Mutating a nanobody against a Streptomyces carrier domain

The target was a carrier domain-containing protein from Streptomyces: MADNSVPQTFEELRAAVAGRVGLSPAEIGKEDSLFEVGLDSVTAQSLIGSWRRAGLDRPTHEFLDSPTLGGWWRLLAKG

The starting nanobody, numbered sequentially, was: QVQLQESGGGLVQAGGSLRLSCTTSGLIFNILLMSWFRQAPGEEREFVGAIDLNTDLTDYADSVKGRFTISRDNAKNTFYLQMNSLKTEDTAVYYCAALVQEPTRPYRLEYYWGQGTQVTVSS

Structure prediction before any mutation:
Amino acid sequence: MADNSVPQTFEELRAAVAGRVGLSPAEIGKEDSLFEVGLDSVTAQSLIGSWRRAGLDRPTHEFLDSPTLGGWWRLLAKG
Amino acid sequence: QVQLQESGGGLVQAGGSLRLSCTTSGLIFNILLMSWFRQAPGEEREFVGAIDLNTDLTDYADSVKGRFTISRDNAKNTFYLQMNSLKTEDTAVYYCAALVQEPTRPYRLEYYWGQGTQVTVSS
Repeated sequence: MADNSVPQTFEELRAAVAGRVGLSPAEIGKEDSLFEVGLDSVTAQSLIGSWRRAGLDRPTHEFLDSPTLGGWWRLLAKG
Repeated sequence: QVQLQESGGGLVQAGGSLRLSCTTSGLIFNILLMSWFRQAPGEEREFVGAIDLNTDLTDYADSVKGRFTISRDNAKNTFYLQMNSLKTEDTAVYYCAALVQEPTRPYRLEYYWGQGTQVTVSS
């Protein structure tokens, strides 16, 4: 699956991350550290990069500074 | 530990150009981003731009977009900030910073900072 679209809902974001770490979406809490649940840094950068190539206008460092689903959703919902 | 050294600062007239360099050395772990920040006297340090070392995507502060460009030379472990069309408002100490994931603390990313290089733009 090569879907690089920007998540349009929180649940789409949760599912995209869950798929990359091999967990069900229910296993990732909104404020869990994404690195602690198993998202490695290369995968995180690649995911953010794919969203930016699909049109997301948010700088990568903002995601890396706030690595939770809640933090990422706040950035995605704004842009 | 990652060590960063900036160079290339100096005095330049408004409208001119400078190229800053940042060389990395020491124990180099996984560096995710290389960034440039600046700080004018009495102000907070502000983001200037960054390059993501995995994707090569770049980001710039609105105040410098179109005037500043980040590039890198992997063979020399060196990152550059090309500053064109300089304005007096660009006067500041410029810092390079590396966002690093250390093996012993993989759940946490940390910034490492250079000592800074002064850029002064005269009218």

All structures and effects on binding described here were computationally predicted, not measured.

The first round made D52H/Y111P in the nanobody. Asp52, in CDR2, had hydrogen-bonded to and packed against target Gln45, while Tyr111, in CDR3, only grazed target His61 and Asp65. The pair was expected to reduce affinity sharply, and no reliable complex emerged. Histidine may have been too bulky beside Gln45, or proline may have distorted CDR3.

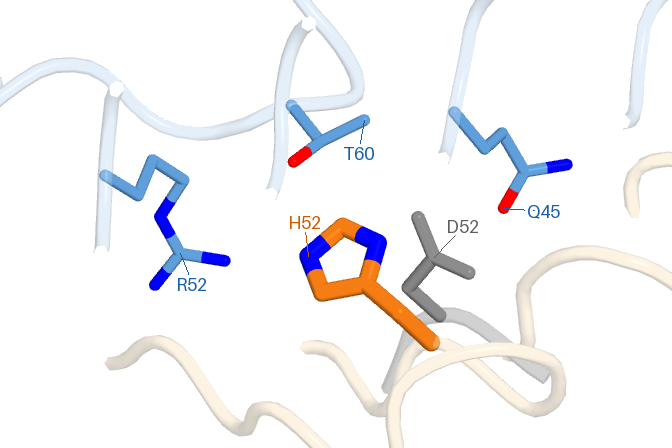
D52H near target Gln45, Arg52 and Thr60, with the old side chain gray, the new one orange and target residues blue. In every panel, a dashed line is a polar contact in that particular model; some don't hold up in repeat predictions, and the text doesn't count them.

Round two tried L32H/N54F/L99F. Leu32, in CDR1, had touched target Ser41, Gln45 and Leu64, and its backbone hydrogen-bonded to Gln45. Asn54 (CDR2) also lay against Gln45, and Leu99 (CDR3) against Leu64. This was a much poorer predicted binder, with no dependable placement. Three new rings may have crowded the interface.

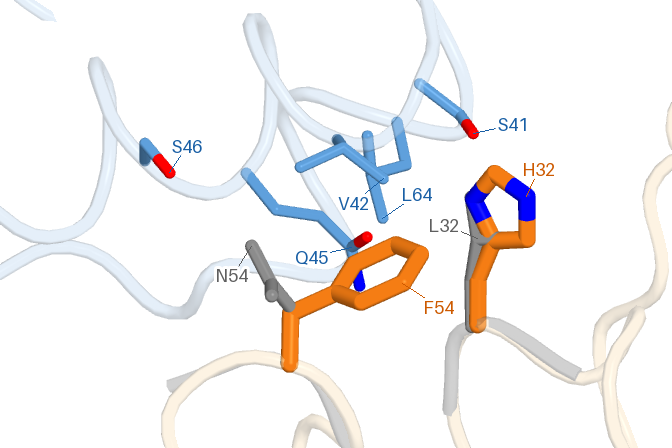
L32H/N54F overlaid on the parent's pose, near target Ser41, Val42, Gln45 and Leu64.

In round three, L32S/L33D/Q101L replaced Leu32, its neighbor Leu33, which packed on target His61 and Leu64, and CDR3's Gln101, which hydrogen-bonded to target Ser41. Predicted affinity fell steeply and the docking became uncertain. The variant plausibly lost both nonpolar cover for Leu64 and a polar partner for Ser41.

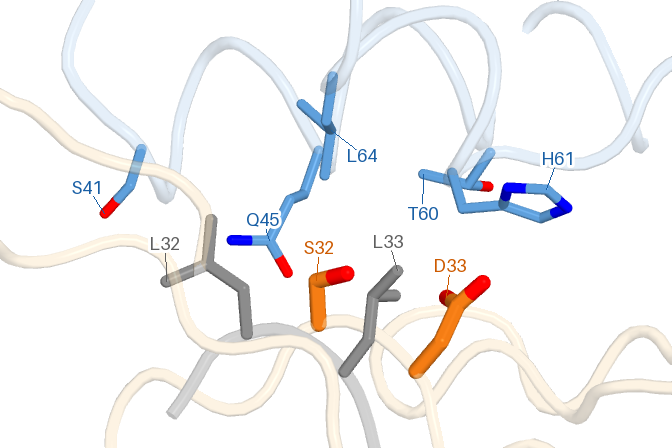
L32S/L33D near target Ser41, Gln45, His61 and Leu64.

Round four paired L57S/Q101S. Leu57, in CDR2, had rested on target Gly49 and Arg52, and Gln101 had reached target Ser41. The result was a far poorer predicted binder without a clear binding mode. Serine was perhaps too short to maintain either contact.

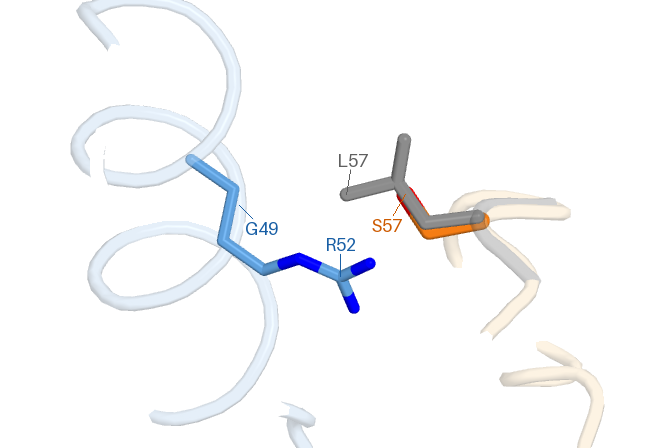
L57S overlaid on the parent's pose, beside target Gly49 and Arg52.

Round five, N54F/L57E/T58P, stayed within CDR2, where Asn54 met target Gln45, Leu57 met Gly49 and Arg52, and the Thr58 backbone hydrogen-bonded to Arg52. A large reduction in affinity was expected, and no trustworthy pose remained. Proline's restricted backbone could have bent the loop, though the added ring or charge might equally have been responsible.

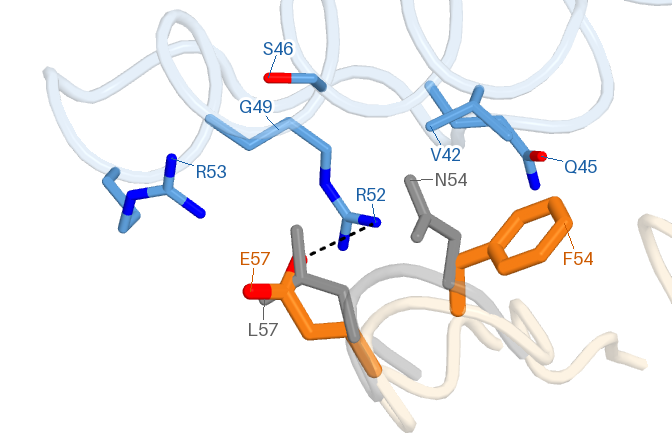
N54F/L57E near target Gln45, Gly49 and Arg52.

Round six tested N54V/Q101E, at the residues touching target Gln45 and Ser41, respectively. Predicted affinity was essentially unchanged, so the starting design remained the parent sequence. Val54 packed on target Val42 as well as Gln45, and Glu101 kept the Ser41 hydrogen bond, but nanobody Thr55 lost its packing on Gln45. The gain and loss may have canceled.

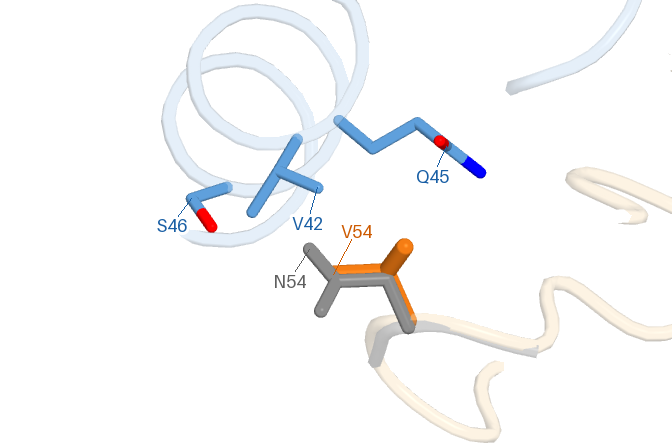
N54V beside target Val42, Gln45 and Ser46.

L32I/L33Q/Y111L followed in round seven. The two leucines had shared target Leu64, with Leu32 also on Ser41 and Gln45 and Leu33 on His61, while Tyr111 brushed His61 and Asp65. The combination was expected to reduce affinity greatly and could not be placed reliably. A polar glutamine may have suited Leu33's packing role poorly, but no mutation was isolated.

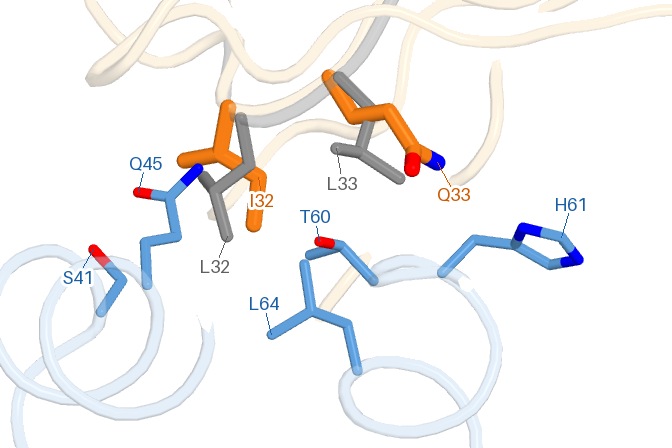
L32I/L33Q overlaid on the parent's pose, near target Ser41, Gln45, His61 and Leu64.

Round eight combined L32I/N54V/Q101E, at three residues that had contacted target Ser41 or Gln45, with Leu32 also reaching Leu64. It was expected to enhance affinity and became the parent sequence. Ile32 kept the Ser41 and Gln45 contacts but left Leu64, and Val54 packed on Val42 and Gln45. Glu101 packed on Ser41 and hydrogen-bonded to both its side chain and backbone, as suits a carboxylate. Nanobody Asn30, Leu33 and Thr55 lost their contacts with Ser41, Leu64 and Gln45, respectively. Only L32I separated this variant from round six, so isoleucine made the difference in this background, perhaps by letting the loops settle better around Ser41.

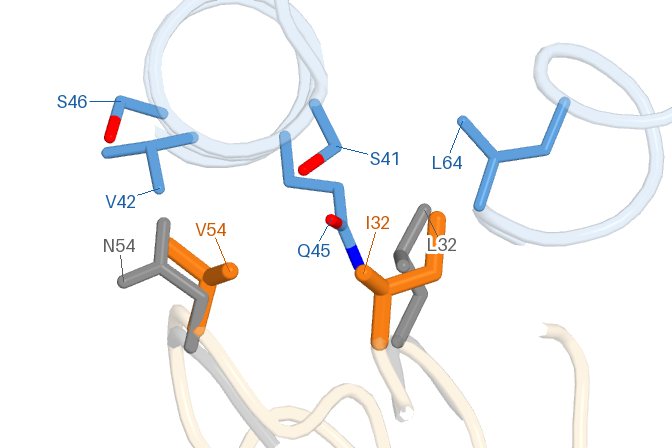
L32I/N54V near target Ser41, Val42, Gln45 and Leu64.

Round nine applied I32Q/E101H/Y107R to the new parent. Ile32 had held target Ser41 and Gln45, Glu101 had bonded to Ser41, and Tyr107, in CDR3, lay against target Glu36. This made a much poorer predicted binder with no credible pose. Disturbing both partners of Ser41 may have outweighed any attraction between arginine and Glu36.

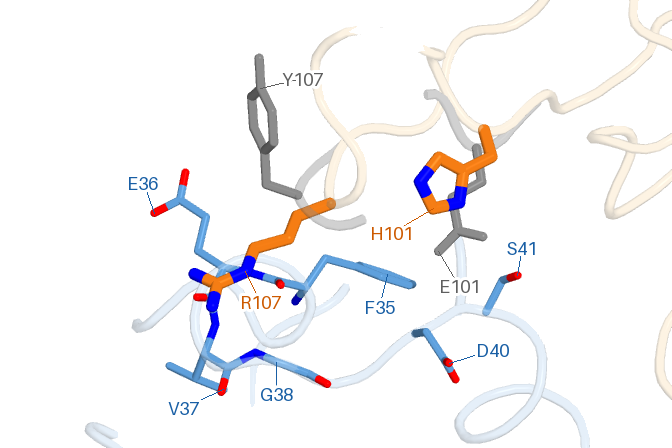
E101H/Y107R overlaid on the parent's pose, near target Phe35, Glu36, Asp40 and Ser41.

Round ten's E102R/P106R changed two CDR3 residues: Glu102 had no consistent target contact, and Pro106 just skimmed target Glu36. No appreciable change in affinity was expected, and the parent was kept. Arg102 found no stable partner and Arg106 still only skimmed Glu36, which probably explained why the added positive charge did little.

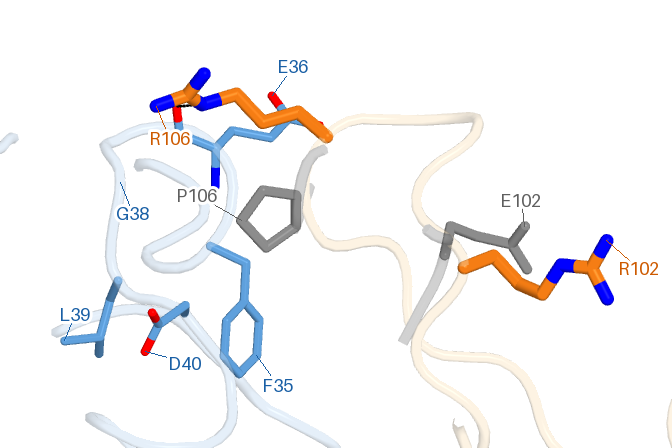
E102R/P106R near target Phe35, Glu36 and Asp40.

Round eleven introduced V54T/P106N/Y111F. Val54 had packed on target Val42 and Gln45, Pro106 was marginally near Glu36, and Tyr111 by now hydrogen-bonded to Asp65. The variant was a far poorer predicted binder, and its placement was unresolved. Phenylalanine lacks tyrosine's hydroxyl, so losing the Asp65 bond was one candidate cause, alongside added polarity beside Val42.

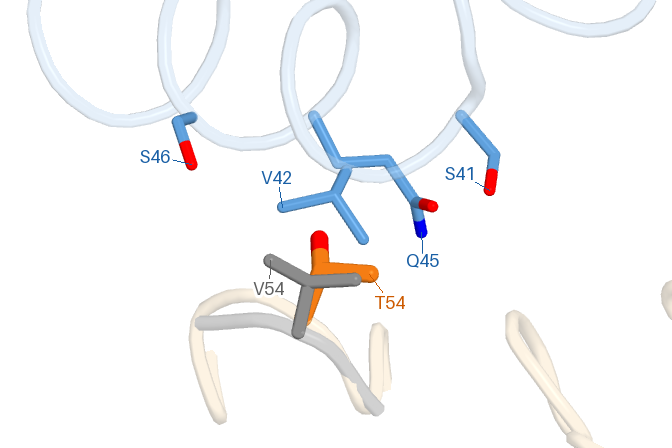
V54T overlaid on the parent's pose, near target Ser41, Val42 and Gln45.

In round twelve, I28T/E102R altered Ile28 in CDR1 and Glu102 in CDR3, neither of which steadily touched the target. This was a better predicted binder, and both mutations entered the parent sequence. The new residues made no lasting target contact either, so the contacts did not explain the gain. E102R had appeared in the neutral round ten, but with a different partner, leaving the credit unassigned.

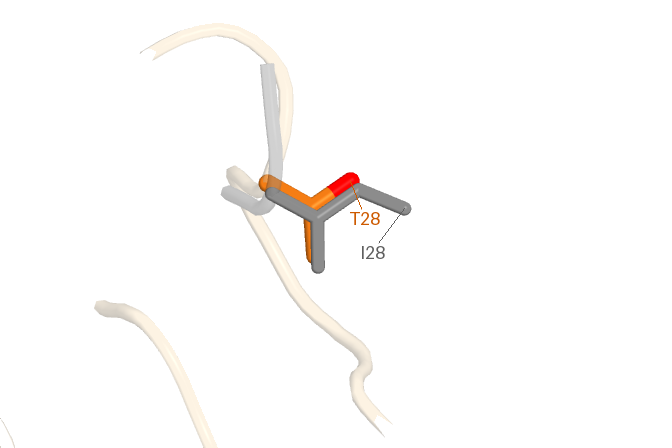
I28T, with no target residue close enough to be drawn.

Round thirteen made I32N/D59V. Ile32 had engaged target Ser41 and Gln45. Nanobody Asp59, in CDR2, had formed a salt bridge with target Arg52, packed on target Pro59 and hydrogen-bonded to the target Thr60 backbone. Affinity was expected to drop heavily, and no firm pose was found. Valine cannot make those polar bonds, and asparagine probably replaced isoleucine's packing poorly.

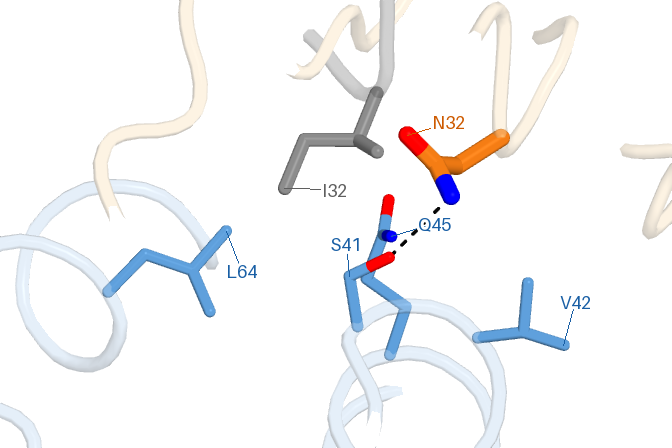
I32N near target Ser41, Val42, Gln45 and Leu64.

With L53F/D59E/Y111S, round fourteen changed CDR2's Leu53, which lightly touched target Gln45, along with Asp59 and Tyr111, the partners of target Arg52 and Asp65. It was a much poorer predicted binder, again without reliable docking. Glutamate kept the charge but may have been too long, while serine probably could not reach Asp65.

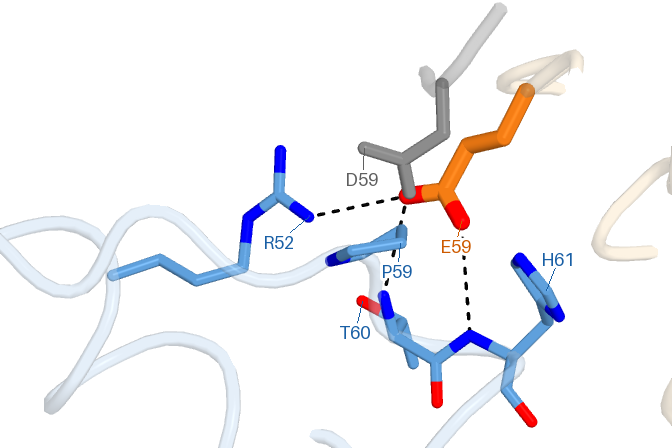
D59E near target Arg52, Pro59, Thr60 and His61.

Round fifteen tried T55Y/T58S in CDR2. Thr55 had sat loosely by target Gln45, Ser46 and Gly49, and Thr58 by this stage scarcely touched target Arg52. The pair was expected to reduce affinity substantially. Tyr55 packed on Gln45 and Ser46, and Ser58 stayed peripheral. However, nanobody Ile32 and Asp52 lost their packing on Gln45, and Val54 lost Val42. The large ring seemingly gained contacts by displacing its neighbors.

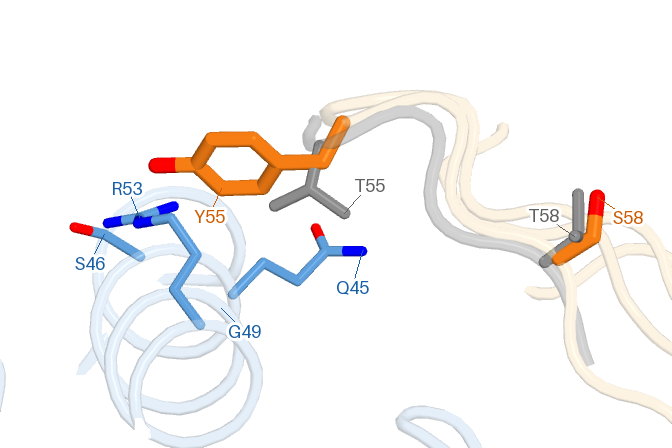
T55Y/T58S near target Gln45, Ser46 and Gly49.

Round sixteen, I32V/D52S/V54F, replaced three residues packed around target Gln45, of which Ile32 and Asp52 also hydrogen-bonded to it. The outcome was a far poorer predicted binder. Val32 still touched target Ser41 and Gln45, Phe54 covered Val42 and Gln45, and nanobody Thr55 regained Gln45. Yet the backbone bond from position 32 vanished, and Ser52 only grazed target Gln45 and Thr60. Packing apparently could not make up for the lost hydrogen bonds.

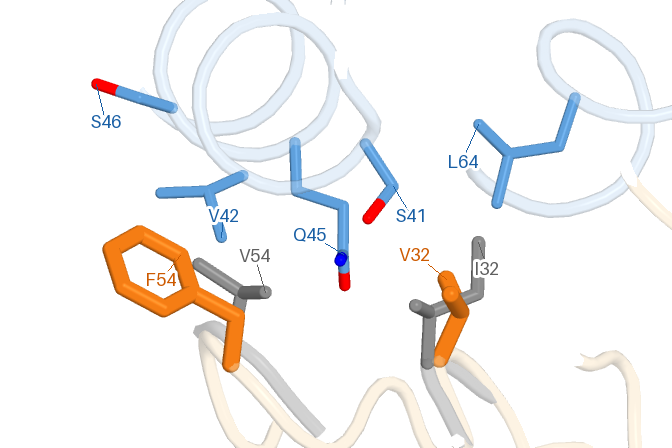
I32V/V54F near target Ser41, Val42, Gln45 and Leu64.

The best design came from round twelve and carried I28T/L32I/N54V/Q101E/E102R. It was a far better predicted binder than the start, with moderate confidence in its interface.

Its sequence was: QVQLQESGGGLVQAGGSLRLSCTTSGLTFNIILMSWFRQAPGEEREFVGAIDLVTDLTDYADSVKGRFTISRDNAKNTFYLQMNSLKTEDTAVYYCAALVERPTRPYRLEYYWGQGTQVTVSS

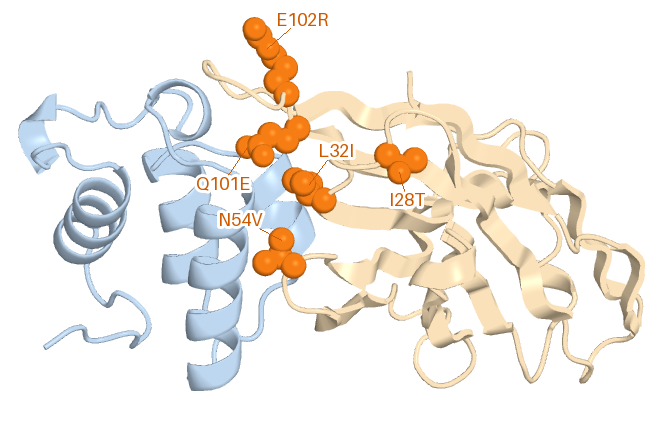
The whole final complex, with the target pale blue, the nanobody pale orange and side chains differing from the start as orange spheres.

The predictions favored a close fit to the target helix bearing Ser41, Val42 and Gln45, using compact, branched nonpolar residues at nanobody positions 32 and 54 (isoleucine and valine) and carboxylates at 52 and 101 to accept hydrogen bonds. They also favored keeping nanobody Asp59 and Leu57 against target Arg52, and Tyr111's hydroxyl for target Asp65. Nonpolar and aromatic side chains completed the interface: nanobody Leu33 and framework Phe47 on target His61, Leu99 on Leu64, Pro106 on Glu36, and Tyr107 and Leu109 on Phe35.

The modelled results argued against new rings around target Gln45, polar residues at nanobody positions 32 and 33, and replacing Asp52, Asp59 or Tyr111. Because every variant carried several mutations, these cautions applied more firmly to the combinations than to any single residue.